A protein surface that mixes exposed hydrophobic side chains with charges and free backbone groups poses a double problem: a binder has to cover the greasy parts while compensating the polar ones for any water it displaces. The site on this target, an ArsR family transcriptional regulator from Thermoprotei, was such a surface, spread over helices, strands and loops.

The target sequence was: MTSNIKKDFIERVLSSPGRYRVLKYLLINGGGNINKISRELDLSYSLVKKYLEEMISVGIVEEIRLGRTRYFTPVWTDPRLRILKELIDSEREE

The starting design, a minibinder of 93 residues, was: MKRFLLSRLQFIKLNFESNMFRTIYNGLENNKDLIAEVRRAVKGDKELEKIVDLILDIKSDVKFFLLYGEPEDKEILKEIYMPKIEEYIKLLQ

Here is the predicted structure of the unmutated complex.
Amino acid sequence: MTSNIKKDFIERVLSSPGRYRVLKYLLINGGGNINKISRELDLSYSLVKKYLEEMISVGIVEEIRLGRTRYFTPVWTDPRLRILKELIDSEREE
Amino acid sequence: MKRFLLSRLQFIKLNFESNMFRTIYNGLENNKDLIAEVRRAVKGDKELEKIVDLILDIKSDVKFFLLYGEPEDKEILKEIYMPKIEEYIKLLQ
């Protein structure tokens, strides 16, 4: 059995209210910085930073540096994120 | 700067395709300070300035649609903007 088992991060996110809320925020707002995510979700800066680092390590979030600002965006080409966004959108009315 | 603009265009494209127009406006409004910072940073680069201007035009027209638009205006906005969005996404990749 090879050790190249794909990480089961989507299951972990869906079972974790905090991780889910951060990822949903990014999908709905198109991205954000840690301070704004922390304030709007009422989660500590350190926790948001940790969750974003996990999401970067599995390839569903990308960090973009804009001078001194750290901007975090979904990897929009990830098909799992497109499916999740469609599910989230199906529960939202505009 | 290019990666940020690419991310913004991909966000807009996905939400045009799913008809989530308020989501487009809210996402652009919630990140307006970053967009303004990028606009200052790309000053002098004519191609990147055009892309920032496109994003701001989309935000303005989507806002007008949300306030005053008719249902058929959704398709009109997509017809106006999607070709340029796709062109710039291709250019920035």
């Amino acid at each position: 059995m090879t050790s190249n088992i794909k990480k089961d991060f989507i299951e972990r996110v869906l079972s974790s209210p905090g991780r889910y809320r951060v990822l949903k925020y990014l999908l709905i707002n198109g991205g954000g910085n840690i301070n704004k995510i922390s304030r709007e979700l009422d989660l500590s800066y350190s926790l948001v930073k940790k969750y974003l680092e996990e999401m970067i390590s599995v390839g569903i979030v990308e960090e973009i540096r804009l001078g001194r600002t750290r901007y975090f965006t979904p990897v929009w080409t990830d098909p799992r994120l497109r499916i999740l966004k469609e599910l989230i959108d199906s529960e939202r009315e505009e | 700067m290019k990666r940020f603009l690419l991310s913004r265009l991909q966000f807009i494209k996905l939400n045009f395709e799913s008809n989530m127009f308020r989501t487009i406006y809210n996402g652009l409004e919630n990140n307006k300070d970053l967009i303004a910072e990028v606009r200052r940073a790309v000053k002098g680069d004519k191609e990147l300035e055009k892309i920032v201007d496109l994003i701001l035009d989309i935000k303005s027209d989507v806002k007008f649609f949300l306030l005053y638009g008719e249902p058929e205006d959704k398709e009109i906005l997509k017809e106006i903007y999607m070709p340029k969005i796709e062109e710039y996404i291709k250019l920035l990749q």

All structures and binding changes were computed rather than measured, with each outcome reflecting how a structure prediction model rated the interface.

At the start, the binder's first helix ran from the target's strand residues Ile64, Leu66 and Tyr71 across to Trp76 and Lys85. Its second helix ran back from the target's terminal Glu94 to Leu66. Each mutant was made from the running best and compared with it.

The first mutant put glutamate in place of Leu34, in the binder's second helix, and predicted binding was stronger. The leucine had rested against the target's Leu66, Thr69 and Tyr71. Glutamate still touched Leu66 and Tyr71 and added a hydrogen bond to target Asn33, which suggested that its methylene groups supplied enough packing while its tip found a polar partner. Elsewhere, binder Leu14, Asn31 and Glu37 gained contact with target Arg82, Tyr71 and Leu66, respectively. This mutant became the running best.

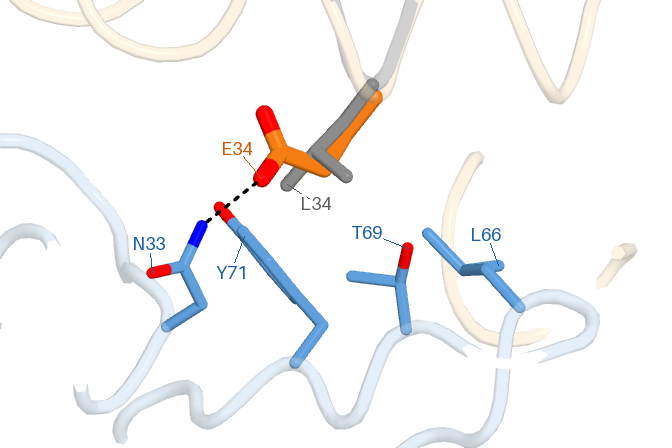
Glutamate (orange) in place of binder Leu34 (gray), with the target's Asn33, Leu66, Thr69 and Tyr71 in blue. Dashes in these pictures mark polar contacts in a single prediction; the discussion ignores those that don't recur across predictions.

Histidine in place of Thr23, early in the binder's second helix, was predicted to diminish binding greatly. Threonine had hydrogen-bonded to the target's Arg92 and Glu94, whereas histidine lay against target Ile28. Binder Met20 also lost contact with Glu94, as did the backbone hydrogen bonds of binder Phe21 and Arg22. A small hydroxyl side chain probably helped seat the target's acidic tail at the start of this helix, and threonine stayed.

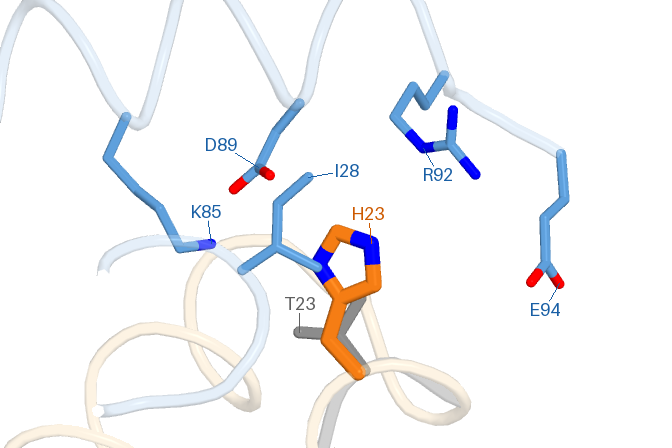
Histidine in place of binder Thr23, with target Ile28, Arg92 and Glu94.

With isoleucine in place of Phe4, in the binder's first helix, the design was a poorer predicted binder and was dropped. Phenylalanine had packed against the target's Leu66 and Tyr71; isoleucine touched both and reached Ile64 as well. The contacts therefore did not explain the loss, although a flat ring may have fitted this patch more closely than a branched chain.

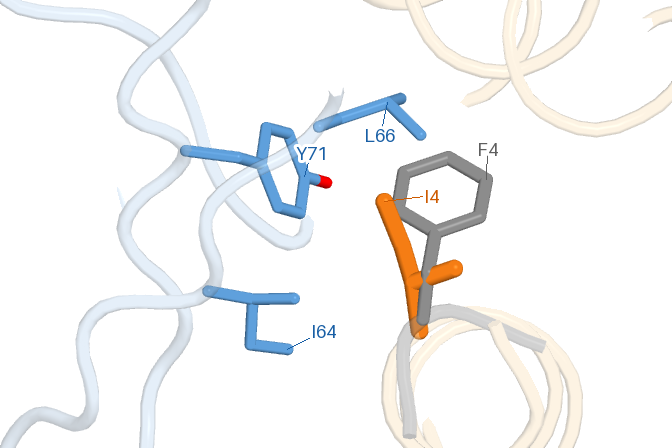
Isoleucine in place of binder Phe4, with target Ile64, Leu66 and Tyr71.

Arginine in place of Glu37, in the binder's second helix, was far inferior by the score. Both side chains leaned on target Leu66, but arginine exchanged glutamate's hydrogen bond with target Thr69 for one to the Leu66 backbone, and binder Leu14 lost contact with target Arg82. A positive charge may have been unwelcome near the target's Arg68. Glutamate was retained.

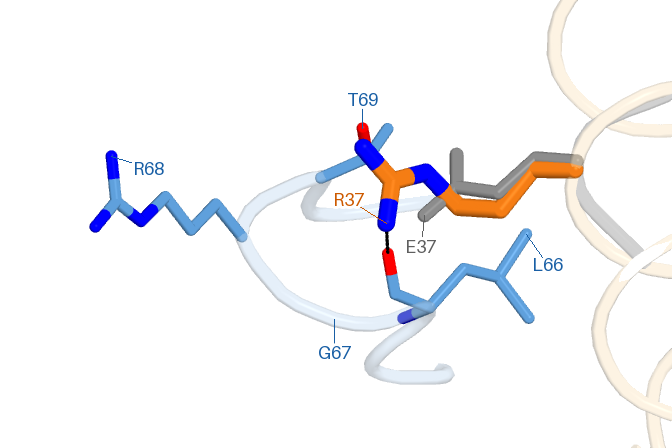
Arginine in place of binder Glu37, with target Leu66, Gly67, Arg68 and Thr69.

The next mutant carried arginine in place of the binder's Phe4, and its predicted binding was much weaker. Where the ring had covered target Leu66 and Tyr71, no new contacts could be read, because the complex could not be modelled reliably. The cost of burying a charge against that largely nonpolar patch was a plausible cause. Phe4 remained.

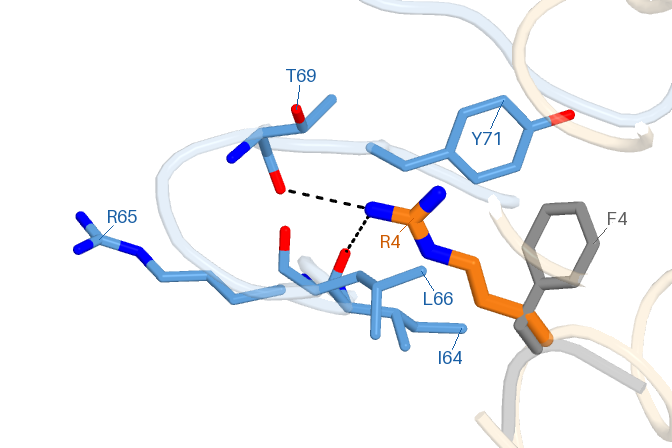
Arginine in place of binder Phe4, with target Ile64, Leu66 and Tyr71.

Lysine in place of Arg8, in the binder's first helix, was predicted to boost binding. Like arginine, it hydrogen-bonded to the backbone of target Gly30 and to Tyr71, and lay against that tyrosine, though it no longer packed against Gly30. Binder Phe4 now reached target Ile64, and binder Ser18 bonded to target Asp89. The slimmer side chain perhaps let the helix settle while preserving its polar links. The swap was carried forward.

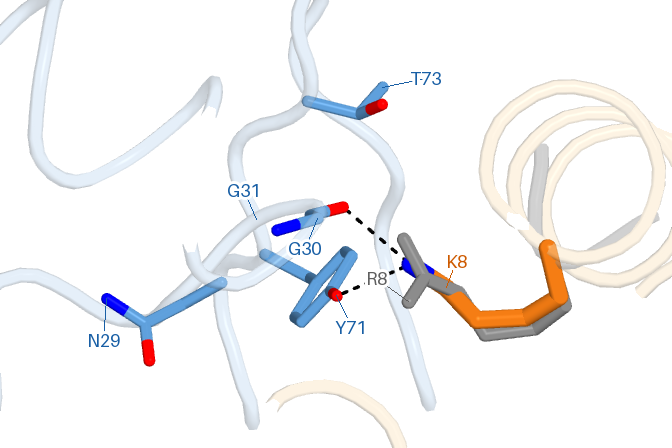
Lysine in place of binder Arg8, with target Gly30, Tyr71 and Thr73.

Two swaps came together in the binder's second helix, glutamate in place of Phe21 and proline in place of Glu34, and they made a far poorer predicted binder. Position 21 lost its backbone hydrogen bond to target Glu94, and position 34 lost its hold on target Asn33, Leu66 and Tyr71. The binder moved on the target, detaching its Lys8 and bringing its Arg22 near the like charge of target Lys85. Proline, which lacks an amide hydrogen, may have distorted the helix, but neither swap was tested alone. Both were discarded.

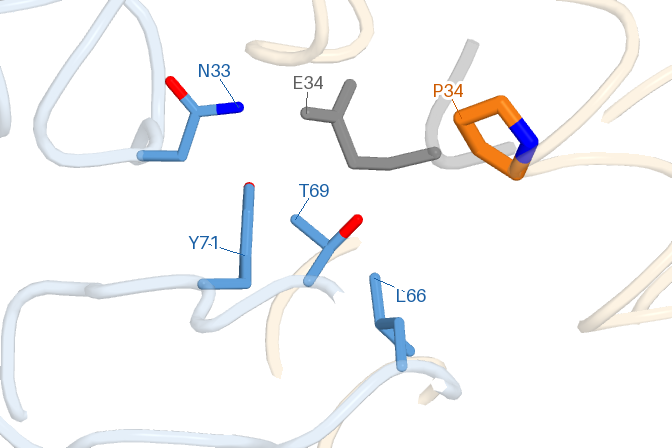
Proline in place of binder Glu34, with target Asn33, Leu66, Thr69 and Tyr71.

Glutamine in place of Ala41, late in the binder's second helix, left predicted binding about the same. Alanine had made no lasting contact, and glutamine only grazed the target's Leu66 and Gly67, while binder Glu37 stopped packing against Leu66. Extra reach at this rim seemed to buy little, and the swap was not kept.

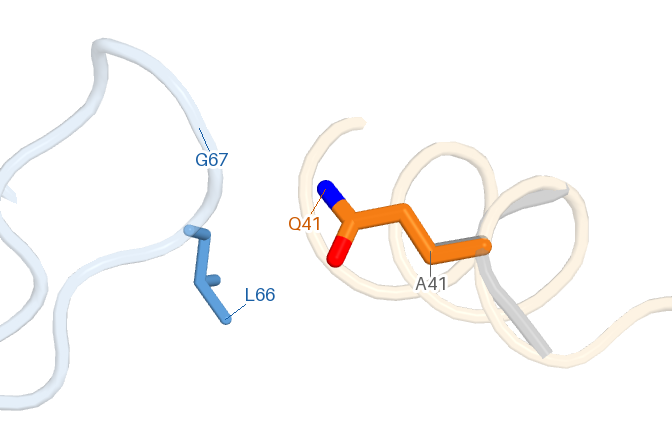
Glutamine in place of binder Ala41, with target Leu66 and Gly67.

Leucine in place of Val38, in the same binder helix, was inferior by the score. Valine had sat against target Leu66, but the larger leucine hardly met it, and binder Met1 lost its contact there too. Since both side chains were hydrophobic, shape was the likelier explanation. The running best kept valine.

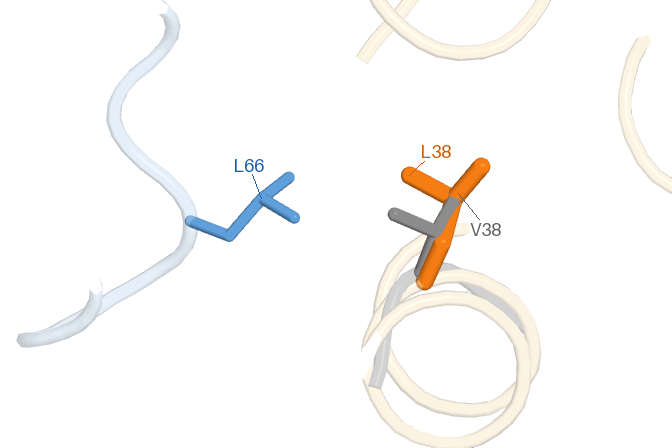
Leucine in place of binder Val38, with target Leu66.

A mutant with lysine in place of Arg3 and tyrosine in place of Asn15, both in the binder's first helix, was a better predicted binder. Lysine preserved the salt bridge to target Glu62 and the packing against Ile64. Asparagine had hydrogen-bonded to target Lys85; tyrosine instead lay along that lysine and bonded to the backbone of target Leu27. Binder Leu14 and Ser18 also picked up Lys85, while binder Phe11 lost target Ile28. Although the visible changes clustered around the tyrosine, the credit could not be divided. Both swaps entered the running best.

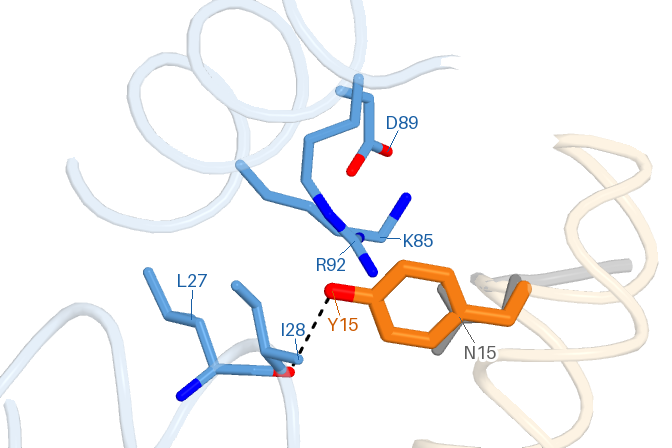
Tyrosine in place of binder Asn15, with target Leu27, Ile28 and Lys85.

Aspartate in place of Glu47, in the binder's third helix, made no appreciable difference by the score. Neither residue had a stable contact with the target, so shortening the side chain while keeping its charge presumably changed little. The running best stood.

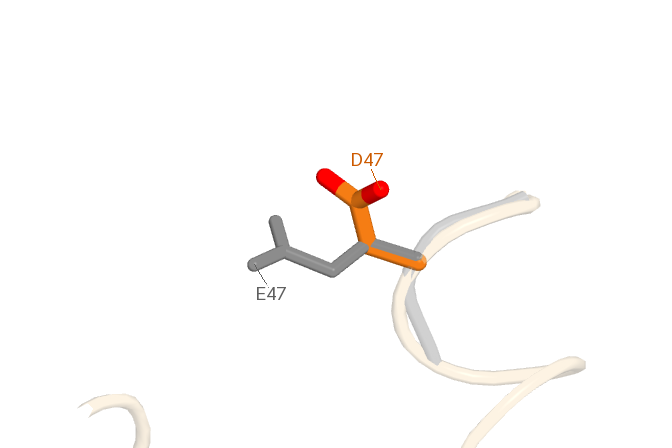
Aspartate in place of binder Glu47, with no target residue close enough to draw.

Tryptophan in place of Asn30 and tyrosine in place of Glu34, in the binder's second helix, were together predicted to diminish binding sharply. Asn30 had hydrogen-bonded to target Asn29 and, through its backbone, to Lys36, while Glu34 had bonded to target Asn33. The mutant gave no trustworthy arrangement of the two chains. Bulky rings may have crowded this polar stretch, though either swap could have been responsible, and neither was kept.

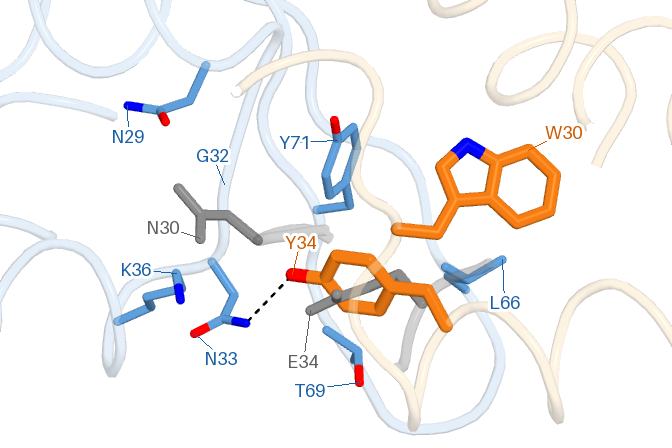
Tryptophan in place of binder Asn30 and tyrosine in place of Glu34, with target Asn29, Asn33, Lys36 and Tyr71.

When isoleucine stood in place of Phe11, midway along the binder's first helix, predicted binding was far weaker. The ring had spanned the target's Asn29, Gly30 and Trp76. Without it the binder's placement was uncertain, so it could only be inferred that a shorter, branched chain failed to bridge the same space. Phenylalanine stayed.

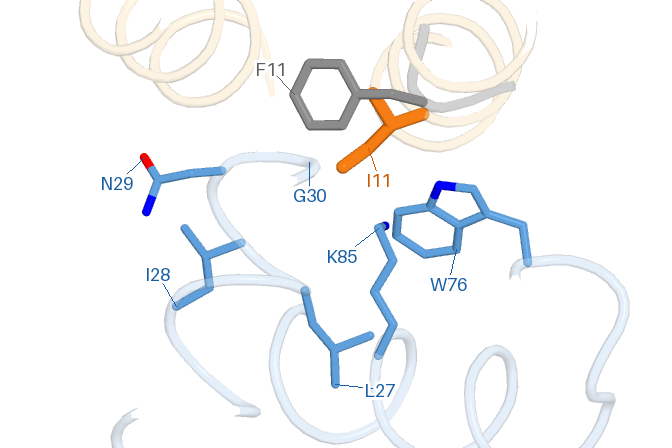
Isoleucine in place of binder Phe11, with target Asn29, Gly30 and Trp76.

Further along that binder helix, phenylalanine in place of both Leu14 and Tyr15 gave a poorer predicted binder. Phe14 kept leucine's contacts with target Trp76, Arg82 and Lys85 and added Leu27 and Leu81. Phe15 touched target Leu27, Trp76 and Lys85 but had no hydroxyl for the Leu27 backbone. Binder Glu17 gained a salt bridge to target Arg82, yet binder Ser18 lost target Asp89, and binder Met20 lost target Arg92 and Glu94. Wider packing apparently did not repay these losses, whichever swap caused them, and the pair was set aside.

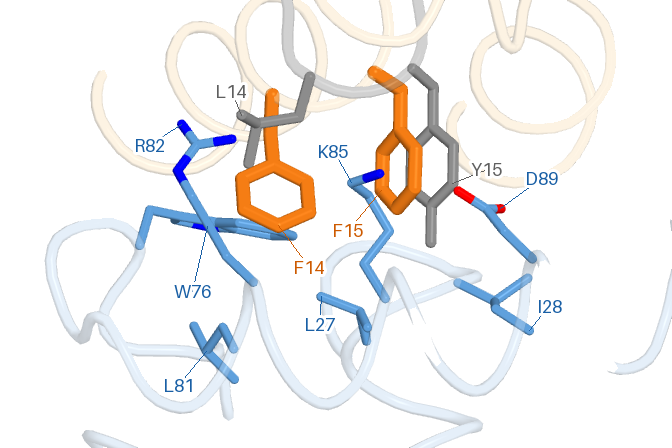
Phenylalanine in place of binder Leu14 and Tyr15, with target Leu27, Trp76, Leu81, Arg82 and Lys85.

Glutamate in place of the binder's Leu14 proved greatly inferior by the score. Leucine had nestled among the target's Trp76, Arg82 and Lys85, and the mutant could not be positioned with confidence. The basic neighbours might have seemed to invite an acid, but arginine and lysine also have long nonpolar stems, which together with the tryptophan probably favored a hydrophobic partner. Leucine was retained.

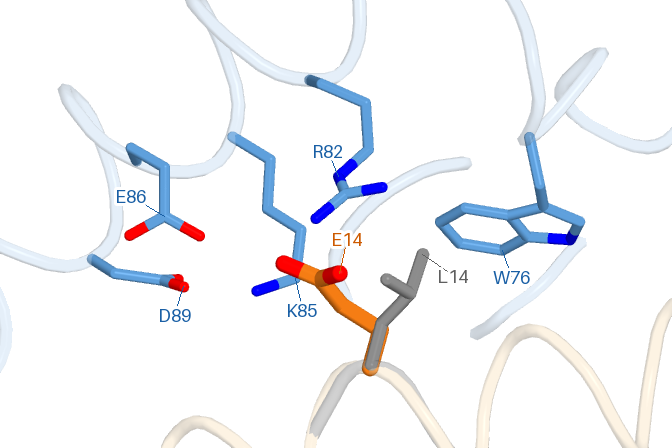
Glutamate in place of binder Leu14, laid onto the earlier design's pose, with target Trp76, Arg82 and Lys85.

Lysine in place of Ile80, in the binder's fourth helix, was superior by the score and joined the running best. Neither residue made steady contact with the target, so the interface offered no explanation. An indirect effect on the binder's own fold or surface charge was possible.

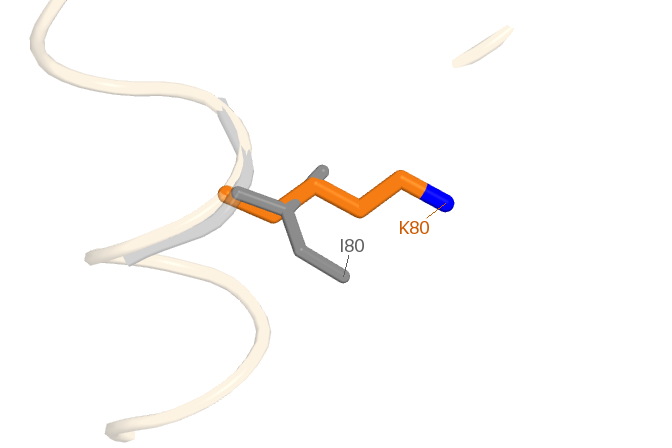
Lysine in place of binder Ile80, with no target residue near enough to show.

With glutamine in place of Asn26, in the binder's second helix, predicted binding was essentially unchanged. Each amide merely brushed target Asn29, and the extra methylene found no new partner. Asparagine remained.

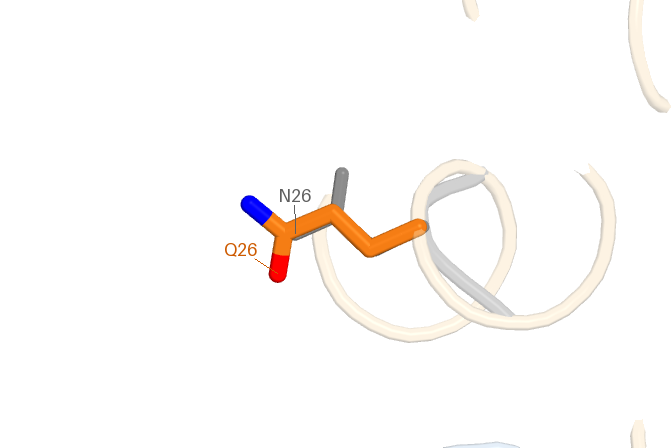
Glutamine in place of binder Asn26, with no target residue close enough to draw.

Glutamate in place of Gln10, in the binder's first helix, was about level with the running best by the score and was not adopted. Both side chains rested on target Trp76, suggesting that this contact depended more on their shared shape than on charge.

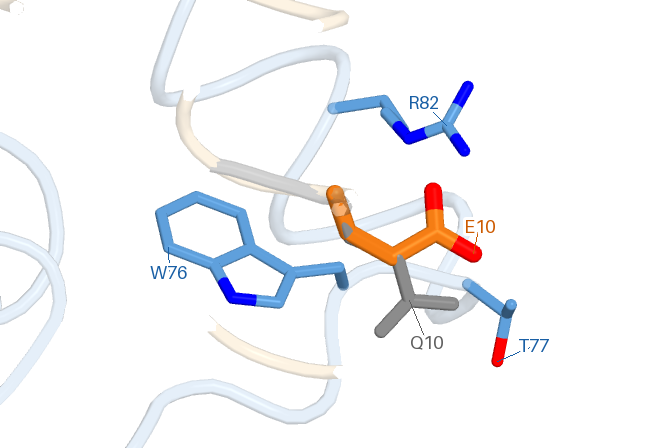
Glutamate in place of binder Gln10, with target Trp76, Thr77 and Arg82.

The overall best design carried lysine in place of Arg3, Arg8 and Ile80, tyrosine in place of Asn15, and glutamate in place of Leu34. It was a far better predicted binder than the starting design, and its interface was modelled with confidence.

Its sequence was: MKKFLLSKLQFIKLYFESNMFRTIYNGLENNKDEIAEVRRAVKGDKELEKIVDLILDIKSDVKFFLLYGEPEDKEILKEKYMPKIEEYIKLLQ

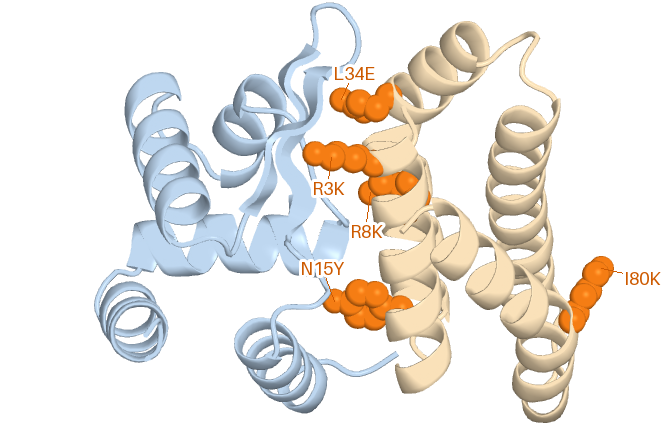
The whole final complex, with the target pale blue, the binder pale orange and the side chains that differ from the start as orange spheres.

Against this target, the predictions favored closely fitted hydrophobic side chains on two patches. The target's Ile64, Leu66 and Tyr71 were best met by an aromatic ring at binder position 4, with a compact valine at 38 beside Leu66. The region around target Trp76 was best met by phenylalanine at binder position 11 and leucine at 14.

Around those patches, the predictions favored side chains that could both pack and hydrogen-bond: binder Lys8 toward target Gly30 and Tyr71, binder Glu34 toward target Asn33, and binder Glu37 toward target Thr69. Binder Tyr15, reaching the target's Leu27 backbone, and binder Lys3, paired with target Glu62, were favored as a pair. At binder position 23, threonine was preferred, holding the target's Arg92 and Glu94 with help from the neighbouring backbone.

The predictions disfavored a positive charge at binder position 4 or 37, an acid at 14, isoleucine at 4 or 11, and the larger residues tried at 23 and 38. Proline or bulky rings in the middle of the second helix, and phenylalanines at 14 and 15, also looked worth avoiding, though that evidence came only from paired swaps.